Student: The target is a phage gp6-like head-tail connector protein: MEETKQFHPLLAVFKERMKIFHDAEDGNLSRMLTSSEKAILDLTGAFDLSDSRTEELVLERARYLYNDQVEFFFTNFQGELLELSLQNHPIGGKEC

The starting binder is a nanobody: EVQLVESGGGLVQAGGSLRLSCVASGISLSLHVMAWYRQPPGNERDWVATILLLVSDYADSVKGRFTVSRDNAKNTLYLQMNSLEPEDTATYYCWDKQEKIWGQGTLVTVSS

In silico complex, binder last:
């Protein structure tokens, strides 16, 4: 049929969390979520967002990014980011 | 291009100390997850320590003896190794998780 818009899957959840009730920023918000997903997956080594902890970090990074405060995201979440990163080692990366 | 270069390895007596350095070029390390791994001769590469910002964690076998740190001004990751044991003999590698790159390694040999 026609191409569907390719907005980030978390857009609706993110807008609800941010109390954004219009569609005027959807493209920009979707790009922030995509950028945040890549950053979190690269940092933690996770493959996708199926883990709710990883999903929450993406939403939180996007919130800080939206407010032009992304550097504070790393400071505030450094412990959880490290914990998740340690679960995805490059060699023998399975955790029991 | 991003590169990591380790240095500071060598021969040291048991009980001694050694500090390893890992200098990065092409990126800033300040917001990256950085780690040290080691590969004993004839064995698999093992995790040693990881640091992000102000938090770090260590393999049980090195806790209390090794300290990972970072100097952002020099874009350098350090591993301070104290109370060295022969079992610490290995090639030590630094690793950047976001860039998915390894350094070339630096050999540490601990003699009894």

Where do they meet?

Tutor: The nanobody's CDR loops cover a helical target surface including Leu43, Phe74, Leu82 and Leu86, while its framework meets the target loop around His89 and Pro90. Numbering is sequential along each chain, not an antibody scheme. All structures and effects of sequence changes are computed, not measured.

Student: What happens to binding if we go with S56G and D57Y in CDR2?

Tutor: It is predicted to get much weaker, with no reliable pose. Ser56 only grazes target Leu82, while Asp57 rests against target Leu86. Tyrosine may crowd that spot, or glycine may loosen the loop. The starting design remains the incumbent.

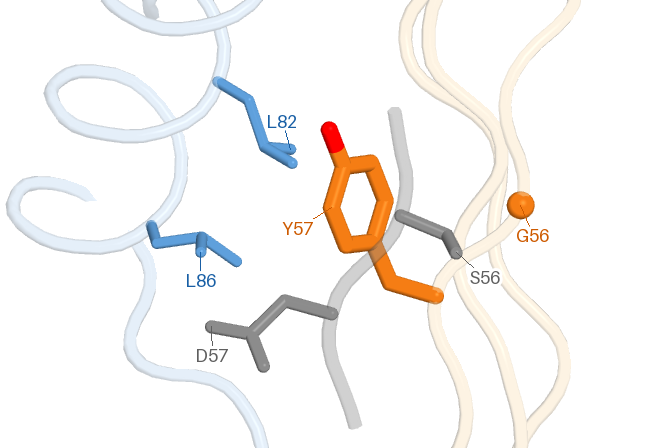
S56G and D57Y near target Leu82 and Leu86, with old side chains gray, new ones orange and target residues blue. Each close-up shows one of several predicted models, with close polar atoms joined by dashes; some don't hold up in repeat predictions, and the text doesn't count them.

Student: Can you tell me whether K97G in CDR3 improves or worsens binding?

Tutor: It improves predicted binding, so this candidate becomes the incumbent. Lys97 lies against target Leu43, Thr44 and Ser85 and hydrogen-bonds to the backbone of Ser85 and Asn88; glycine merely brushes target Asp42. Removing the long side chain may let the binder settle differently: its Leu52 reaches target Leu43, Thr50 takes over Tyr37's hydrogen bond to target His89, and Tyr37 bonds to target Pro90's backbone.

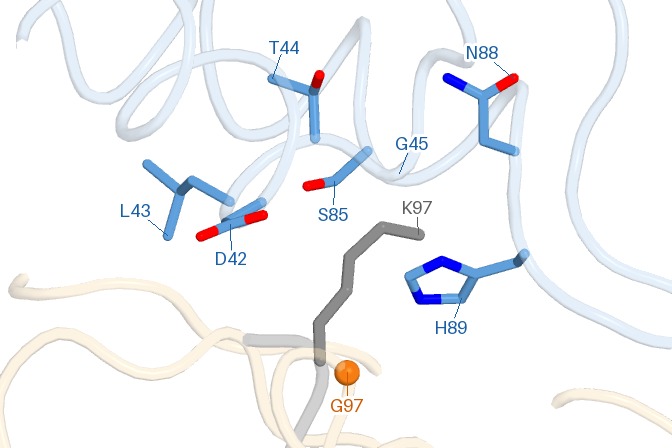
K97G near target Asp42, Leu43, Ser85 and Asn88.

Student: Does V33H with L52H sacrifice binding strength?

Tutor: Yes, severely in the prediction, and no convincing pose emerges. CDR1's Val33 contacts target Leu43 and Ser85, and CDR2's Leu52 sits among target Leu43, Leu81 and Leu82. Polar rings probably suit this greasy patch poorly.

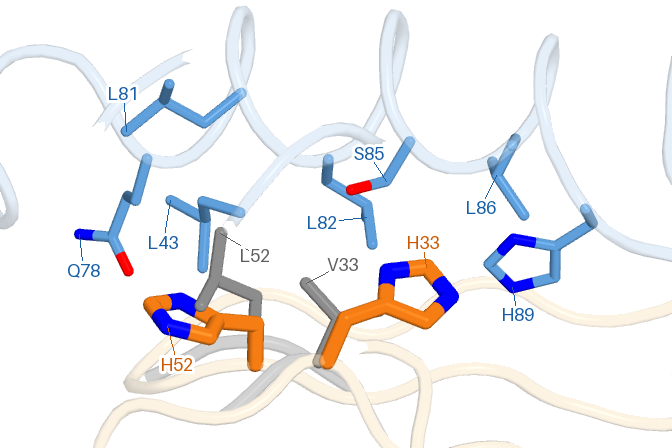
V33H and L52H laid onto the incumbent's pose, near target Leu43, Leu81, Leu82 and Ser85.

Student: What happens with L53F, D57G and W95Y?

Tutor: Predicted binding falls sharply, leaving the pose uncertain. Leu53 contacts target Phe74 and Gln78, Asp57 meets target Leu86, and CDR3's Trp95 lies against target His89 and Pro90. With all three reshaped, no single replacement can be blamed.

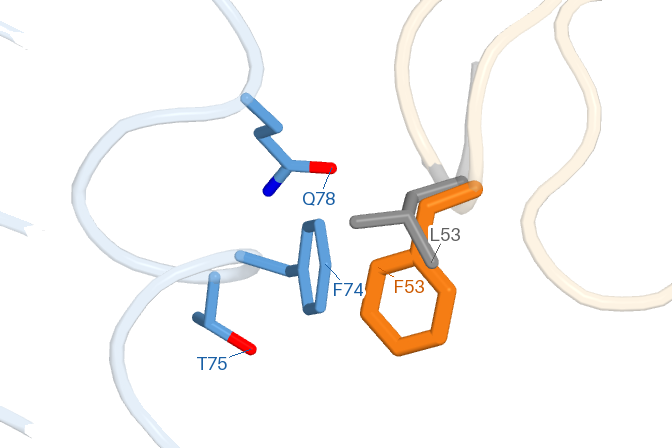
L53F beside target Phe74 and Gln78.

Student: Do V33P and Q98T improve or worsen binding?

Tutor: They improve it in the model, and both carry forward. Proline keeps valine's contacts with target Leu43 and Ser85, perhaps while stiffening CDR1. In CDR3, threonine keeps glutamine's hydrogen bond to target Asp42's backbone but gives up Leu43. Elsewhere, binder Leu53 reaches that leucine and binder Lys100 bonds to target Gly45's backbone. Either replacement could be responsible.

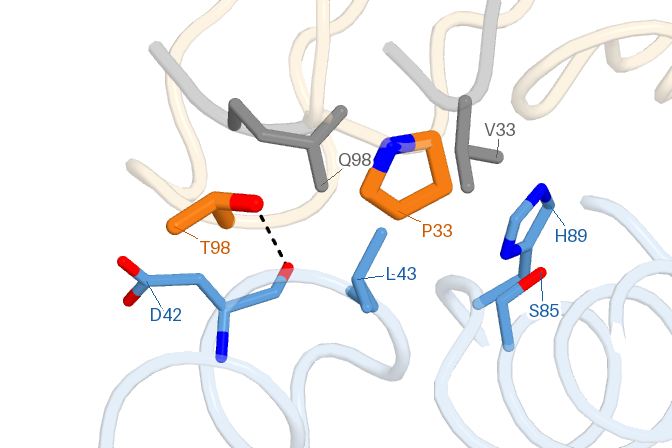
V33P and Q98T near target Asp42, Leu43 and Ser85.

Student: Do L29I, H32R and L54G sacrifice strength?

Tutor: No, predicted strength improves, making this the incumbent. In CDR1, neither residue at 29 makes steady contact, and Arg32 skims target Asp42 and Leu43 where histidine had no lasting contact. CDR2's position 54 hydrogen-bonds to target Gln78 through its backbone, which glycine can still do. Framework Arg45 gains a backbone-to-backbone bond with target Gly92, though which replacement helps is unclear.

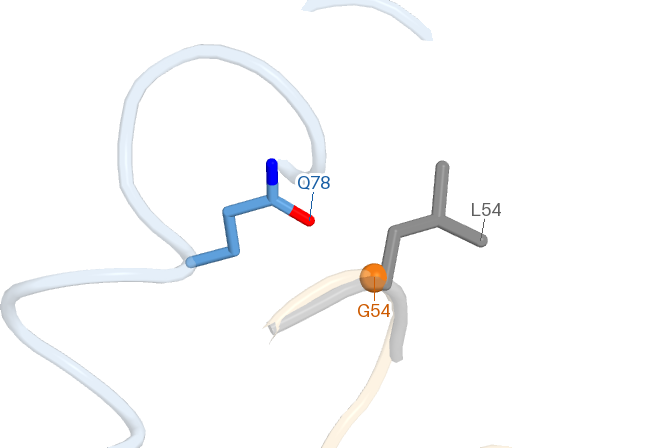
L54G beside target Gln78.

Student: What happens if we go with L31F and S56Y?

Tutor: Binding is predicted to get far weaker. CDR1's position 31 still meets target Phe74, and 56 still grazes target Leu82, so local contacts explain little. The larger rings may shift the binder, which loses its hydrogen bonds to target Pro90 and Gly92.

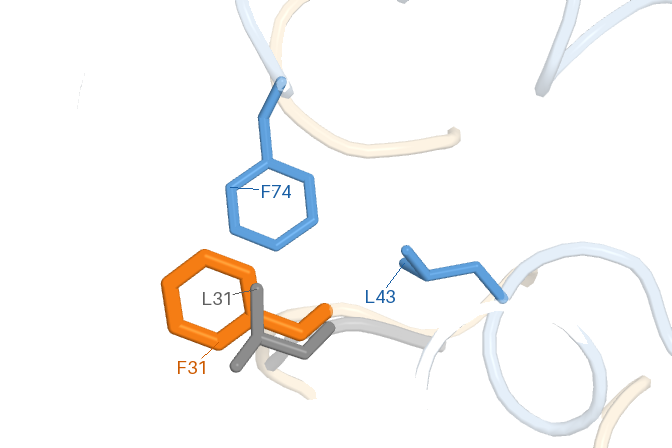
L31F near target Leu43 and Phe74.

Student: Does L53H improve or worsen binding?

Tutor: It worsens predicted binding. Leucine spans target Leu43, Phe74 and Gln78, whereas histidine keeps only Phe74, and the distant bonds to target Pro90 and Gly92 disappear. A branched hydrophobic side chain seems to fit better than a flat, polar one.

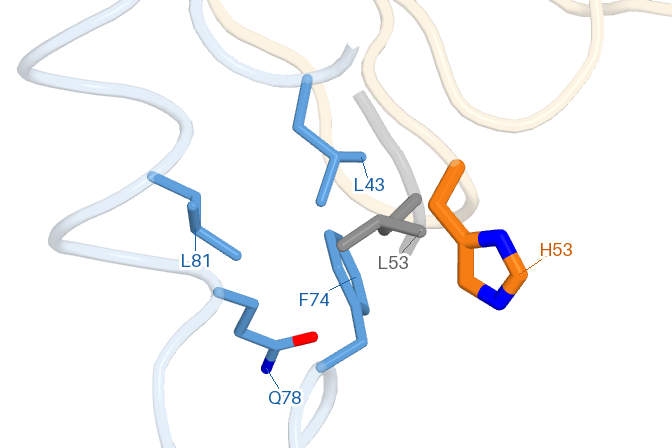
L53H near target Leu43, Phe74 and Gln78.

Student: Do L52F, L53T and G54E sacrifice strength?

Tutor: Yes, the predicted loss is large, with no dependable pose. Phenylalanine may overfill the space among target Leu43, Leu81 and Leu82, threonine offers target Phe74 less hydrophobic surface, and glutamate adds charge beside target Gln78. Any could contribute.

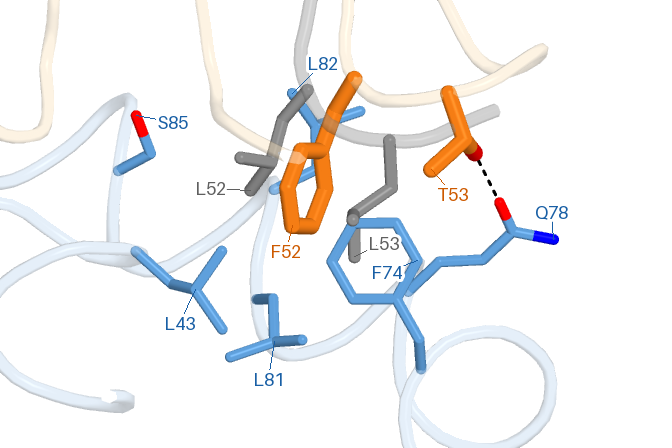
L52F and L53T near target Leu43, Phe74, Leu81 and Leu82.

Student: What happens with A35G, G54L and V55L?

Tutor: Modelled binding gets weaker. CDR1's position 35 loses its light touch on target His89. Leu54 keeps the backbone bond to target Gln78, and Leu55 contacts target Gln78 and Leu82 as valine does. Binder Arg45's bond to target Gly92 is absent, as in earlier designs with Leu54, which suggests a link without proving one.

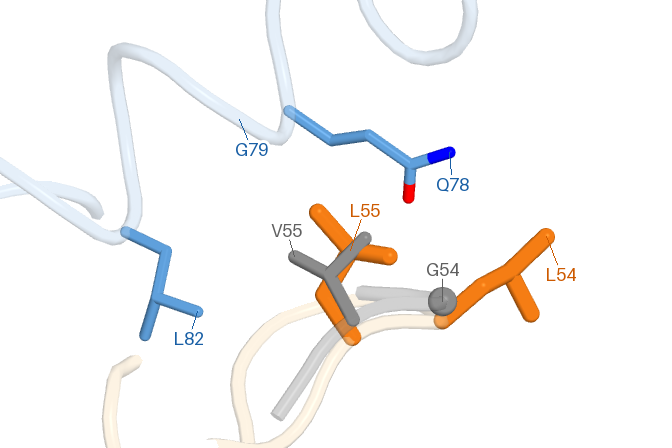
G54L and V55L near target Gln78 and Leu82.

Student: Does L31K improve or worsen binding?

Tutor: Neither; it looks neutral in the prediction, and the incumbent keeps Leu31. Lysine also lies against target Phe74, plausibly using its hydrocarbon stem while its charge stays in water.

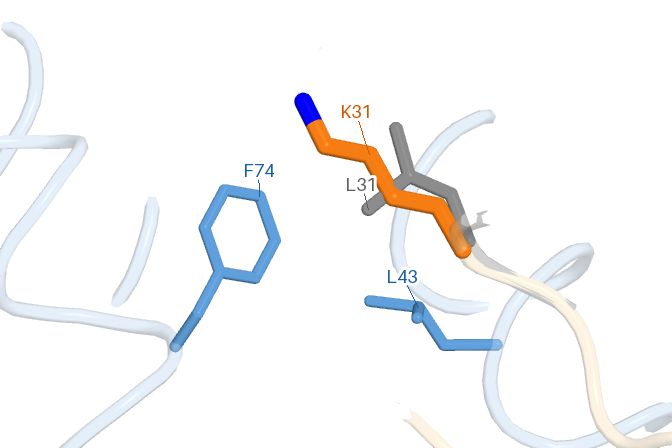
L31K near target Leu43 and Phe74.

Student: Do R32K, T50A and D57N sacrifice strength?

Tutor: Yes, predicted strength drops steeply, and the binder has no clear placement. CDR2's Thr50 contacts target Leu82, Leu86 and His89 and hydrogen-bonds to that histidine, which alanine's side chain cannot do. The other replacements look milder, but Asp57 loses its charge beside target Leu86, so the cause stays open.

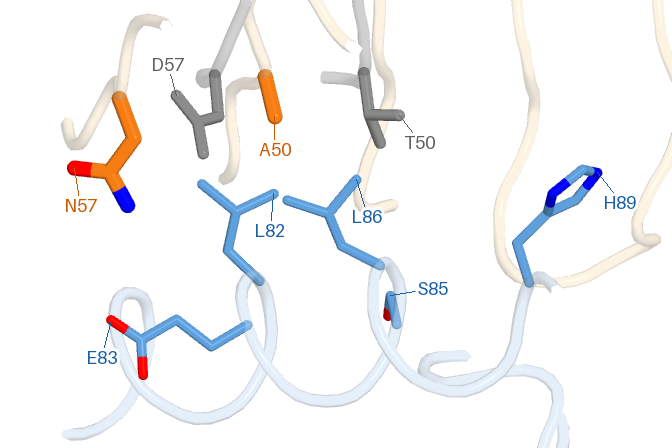
T50A and D57N near target Leu82, Leu86 and His89.

Student: What happens if we go with R32I and K100Q?

Tutor: Binding is expected to get much weaker, without a trustworthy pose. Isoleucine removes the positive charge near target Asp42, and glutamine replaces the CDR3 lysine bonded to target Gly45's backbone. Losing both may loosen this edge of the interface.

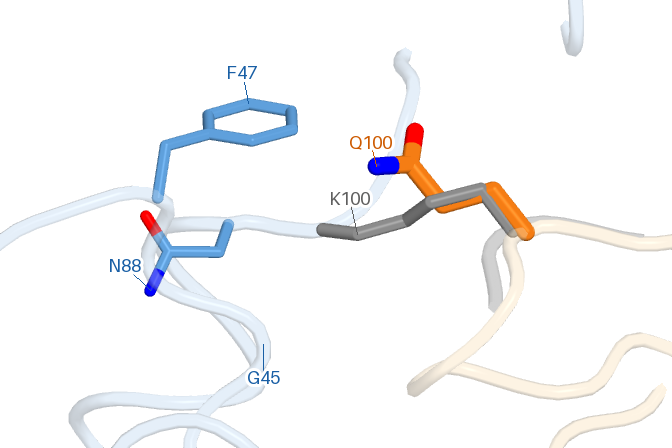
K100Q laid onto the incumbent's pose, near target Gly45, Phe47 and Asn88.

Student: Do T50Y, G54Q and T98H improve or worsen binding?

Tutor: They greatly worsen predicted binding, and the pose is unresolved. All three enlarge residues that hydrogen-bond to the target, at His89, Gln78 and Asp42 respectively. Tyrosine may be especially hard to fit where threonine nestles against the target's leucines.

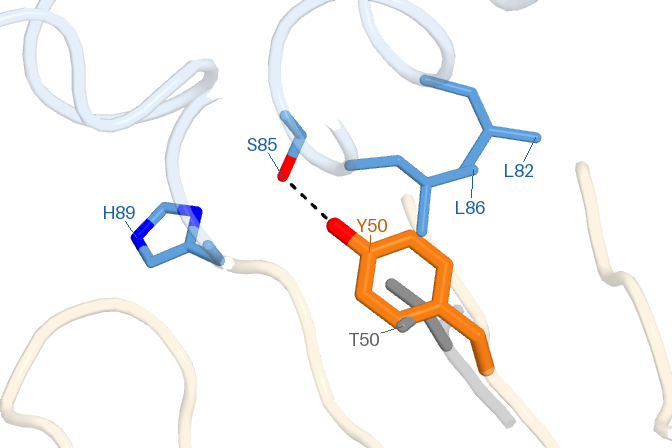
T50Y near target Leu82, Leu86 and His89.

Student: Do L31I, V55T and W95Q sacrifice strength?

Tutor: Yes, heavily in the model, with no credible pose. Isoleucine changes the branching beside target Phe74, threonine brings a hydroxyl to valine's place against target Leu82, and glutamine removes the broad ring against target His89 and Pro90. Lost hydrophobic packing is a plausible cause.

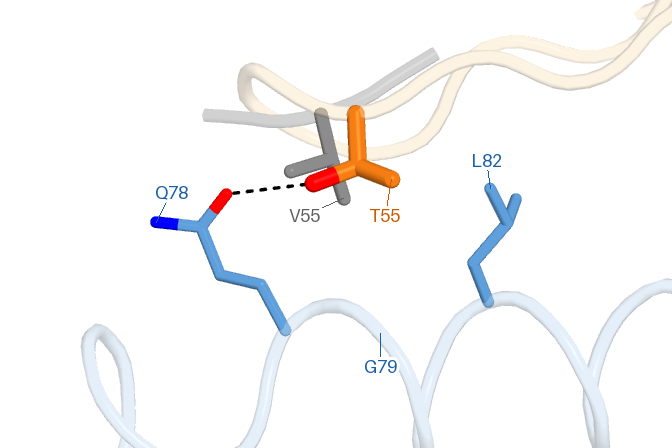
V55T near target Gln78 and Leu82.

Student: What happens with L53G?

Tutor: Predicted binding gets weaker. Glycine loses target Leu43 and only skims Phe74 and Gln78, and the bond to target Gly92 goes too. Binder Leu52 reaches Phe74 but apparently cannot compensate. As with histidine, leucine's bridge across this patch is missing.

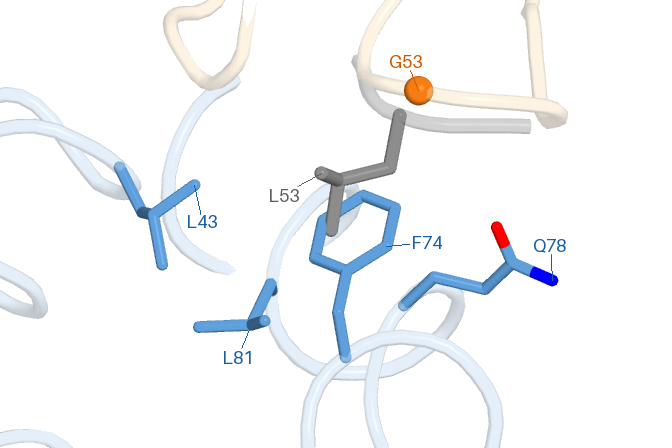
L53G near target Leu43, Phe74 and Gln78.

Student: Do L31R and K100Q improve or worsen binding?

Tutor: They worsen it in the prediction. Arginine preserves the contact with target Phe74, but Gln100 loses lysine's hydrogen bond and hardly meets target Gly45. Since position 31 tolerates lysine, K100Q is the likelier cause, although it is never tested alone.

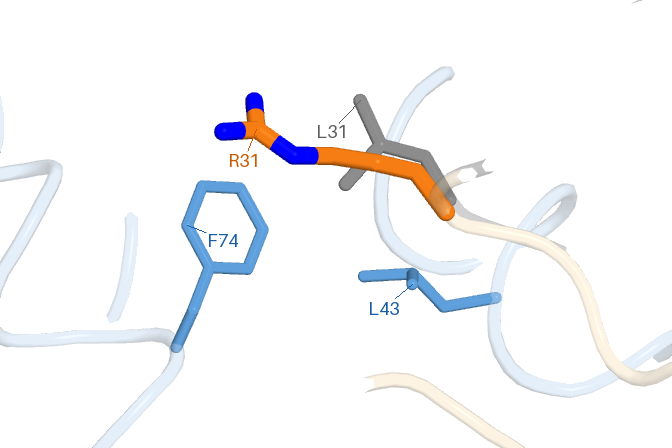
L31R near target Leu43 and Phe74.

Student: Which design comes out best?

Tutor: The incumbent carrying L29I, H32R, V33P, L54G, K97G and Q98T, with a confidently modelled interface and predicted binding far better than the start: EVQLVESGGGLVQAGGSLRLSCVASGISISLRPMAWYRQPPGNERDWVATILLGVSDYADSVKGRFTVSRDNAKNTLYLQMNSLEPEDTATYYCWDGTEKIWGQGTLVTVSS

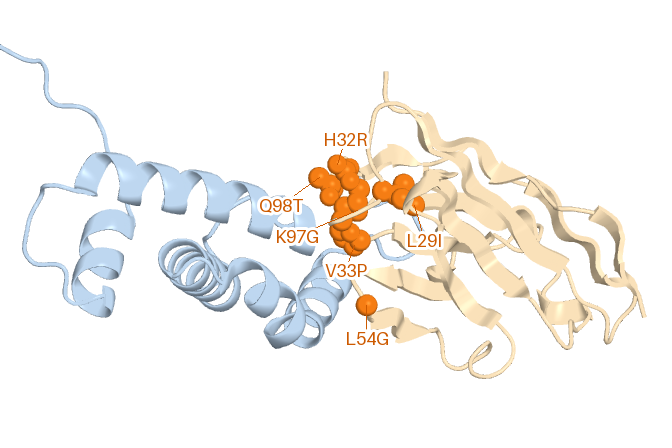
The final complex, target pale blue and binder pale orange, with side chains that differ from the start as orange spheres.

Student: What does this target want from a binder?

Tutor: The predictions favor aliphatic side chains over its hydrophobic helices: binder Leu52, Leu53 and Val55, with compact Pro33 alongside. Leucine at 53 beats both histidine and glycine, while 31 accepts leucine or lysine against target Phe74. Around target His89 and Pro90, they favor keeping the binder's aromatic Tyr37, Trp95 and Trp102 and its small, hydrogen-bonding Thr50.

Glycine beats lysine at binder position 97, despite the lost hydrogen bonds. Support is less direct for binder Gly54 beside target Gln78, Asp57 against target Leu86, and Thr98 and Lys100 bonding to the target backbone, because these only change in combinations. The predictions argue against adding bulk or polarity to CDR2's hydrophobic contacts, or stripping away the side chains that meet target His89 and Gly45.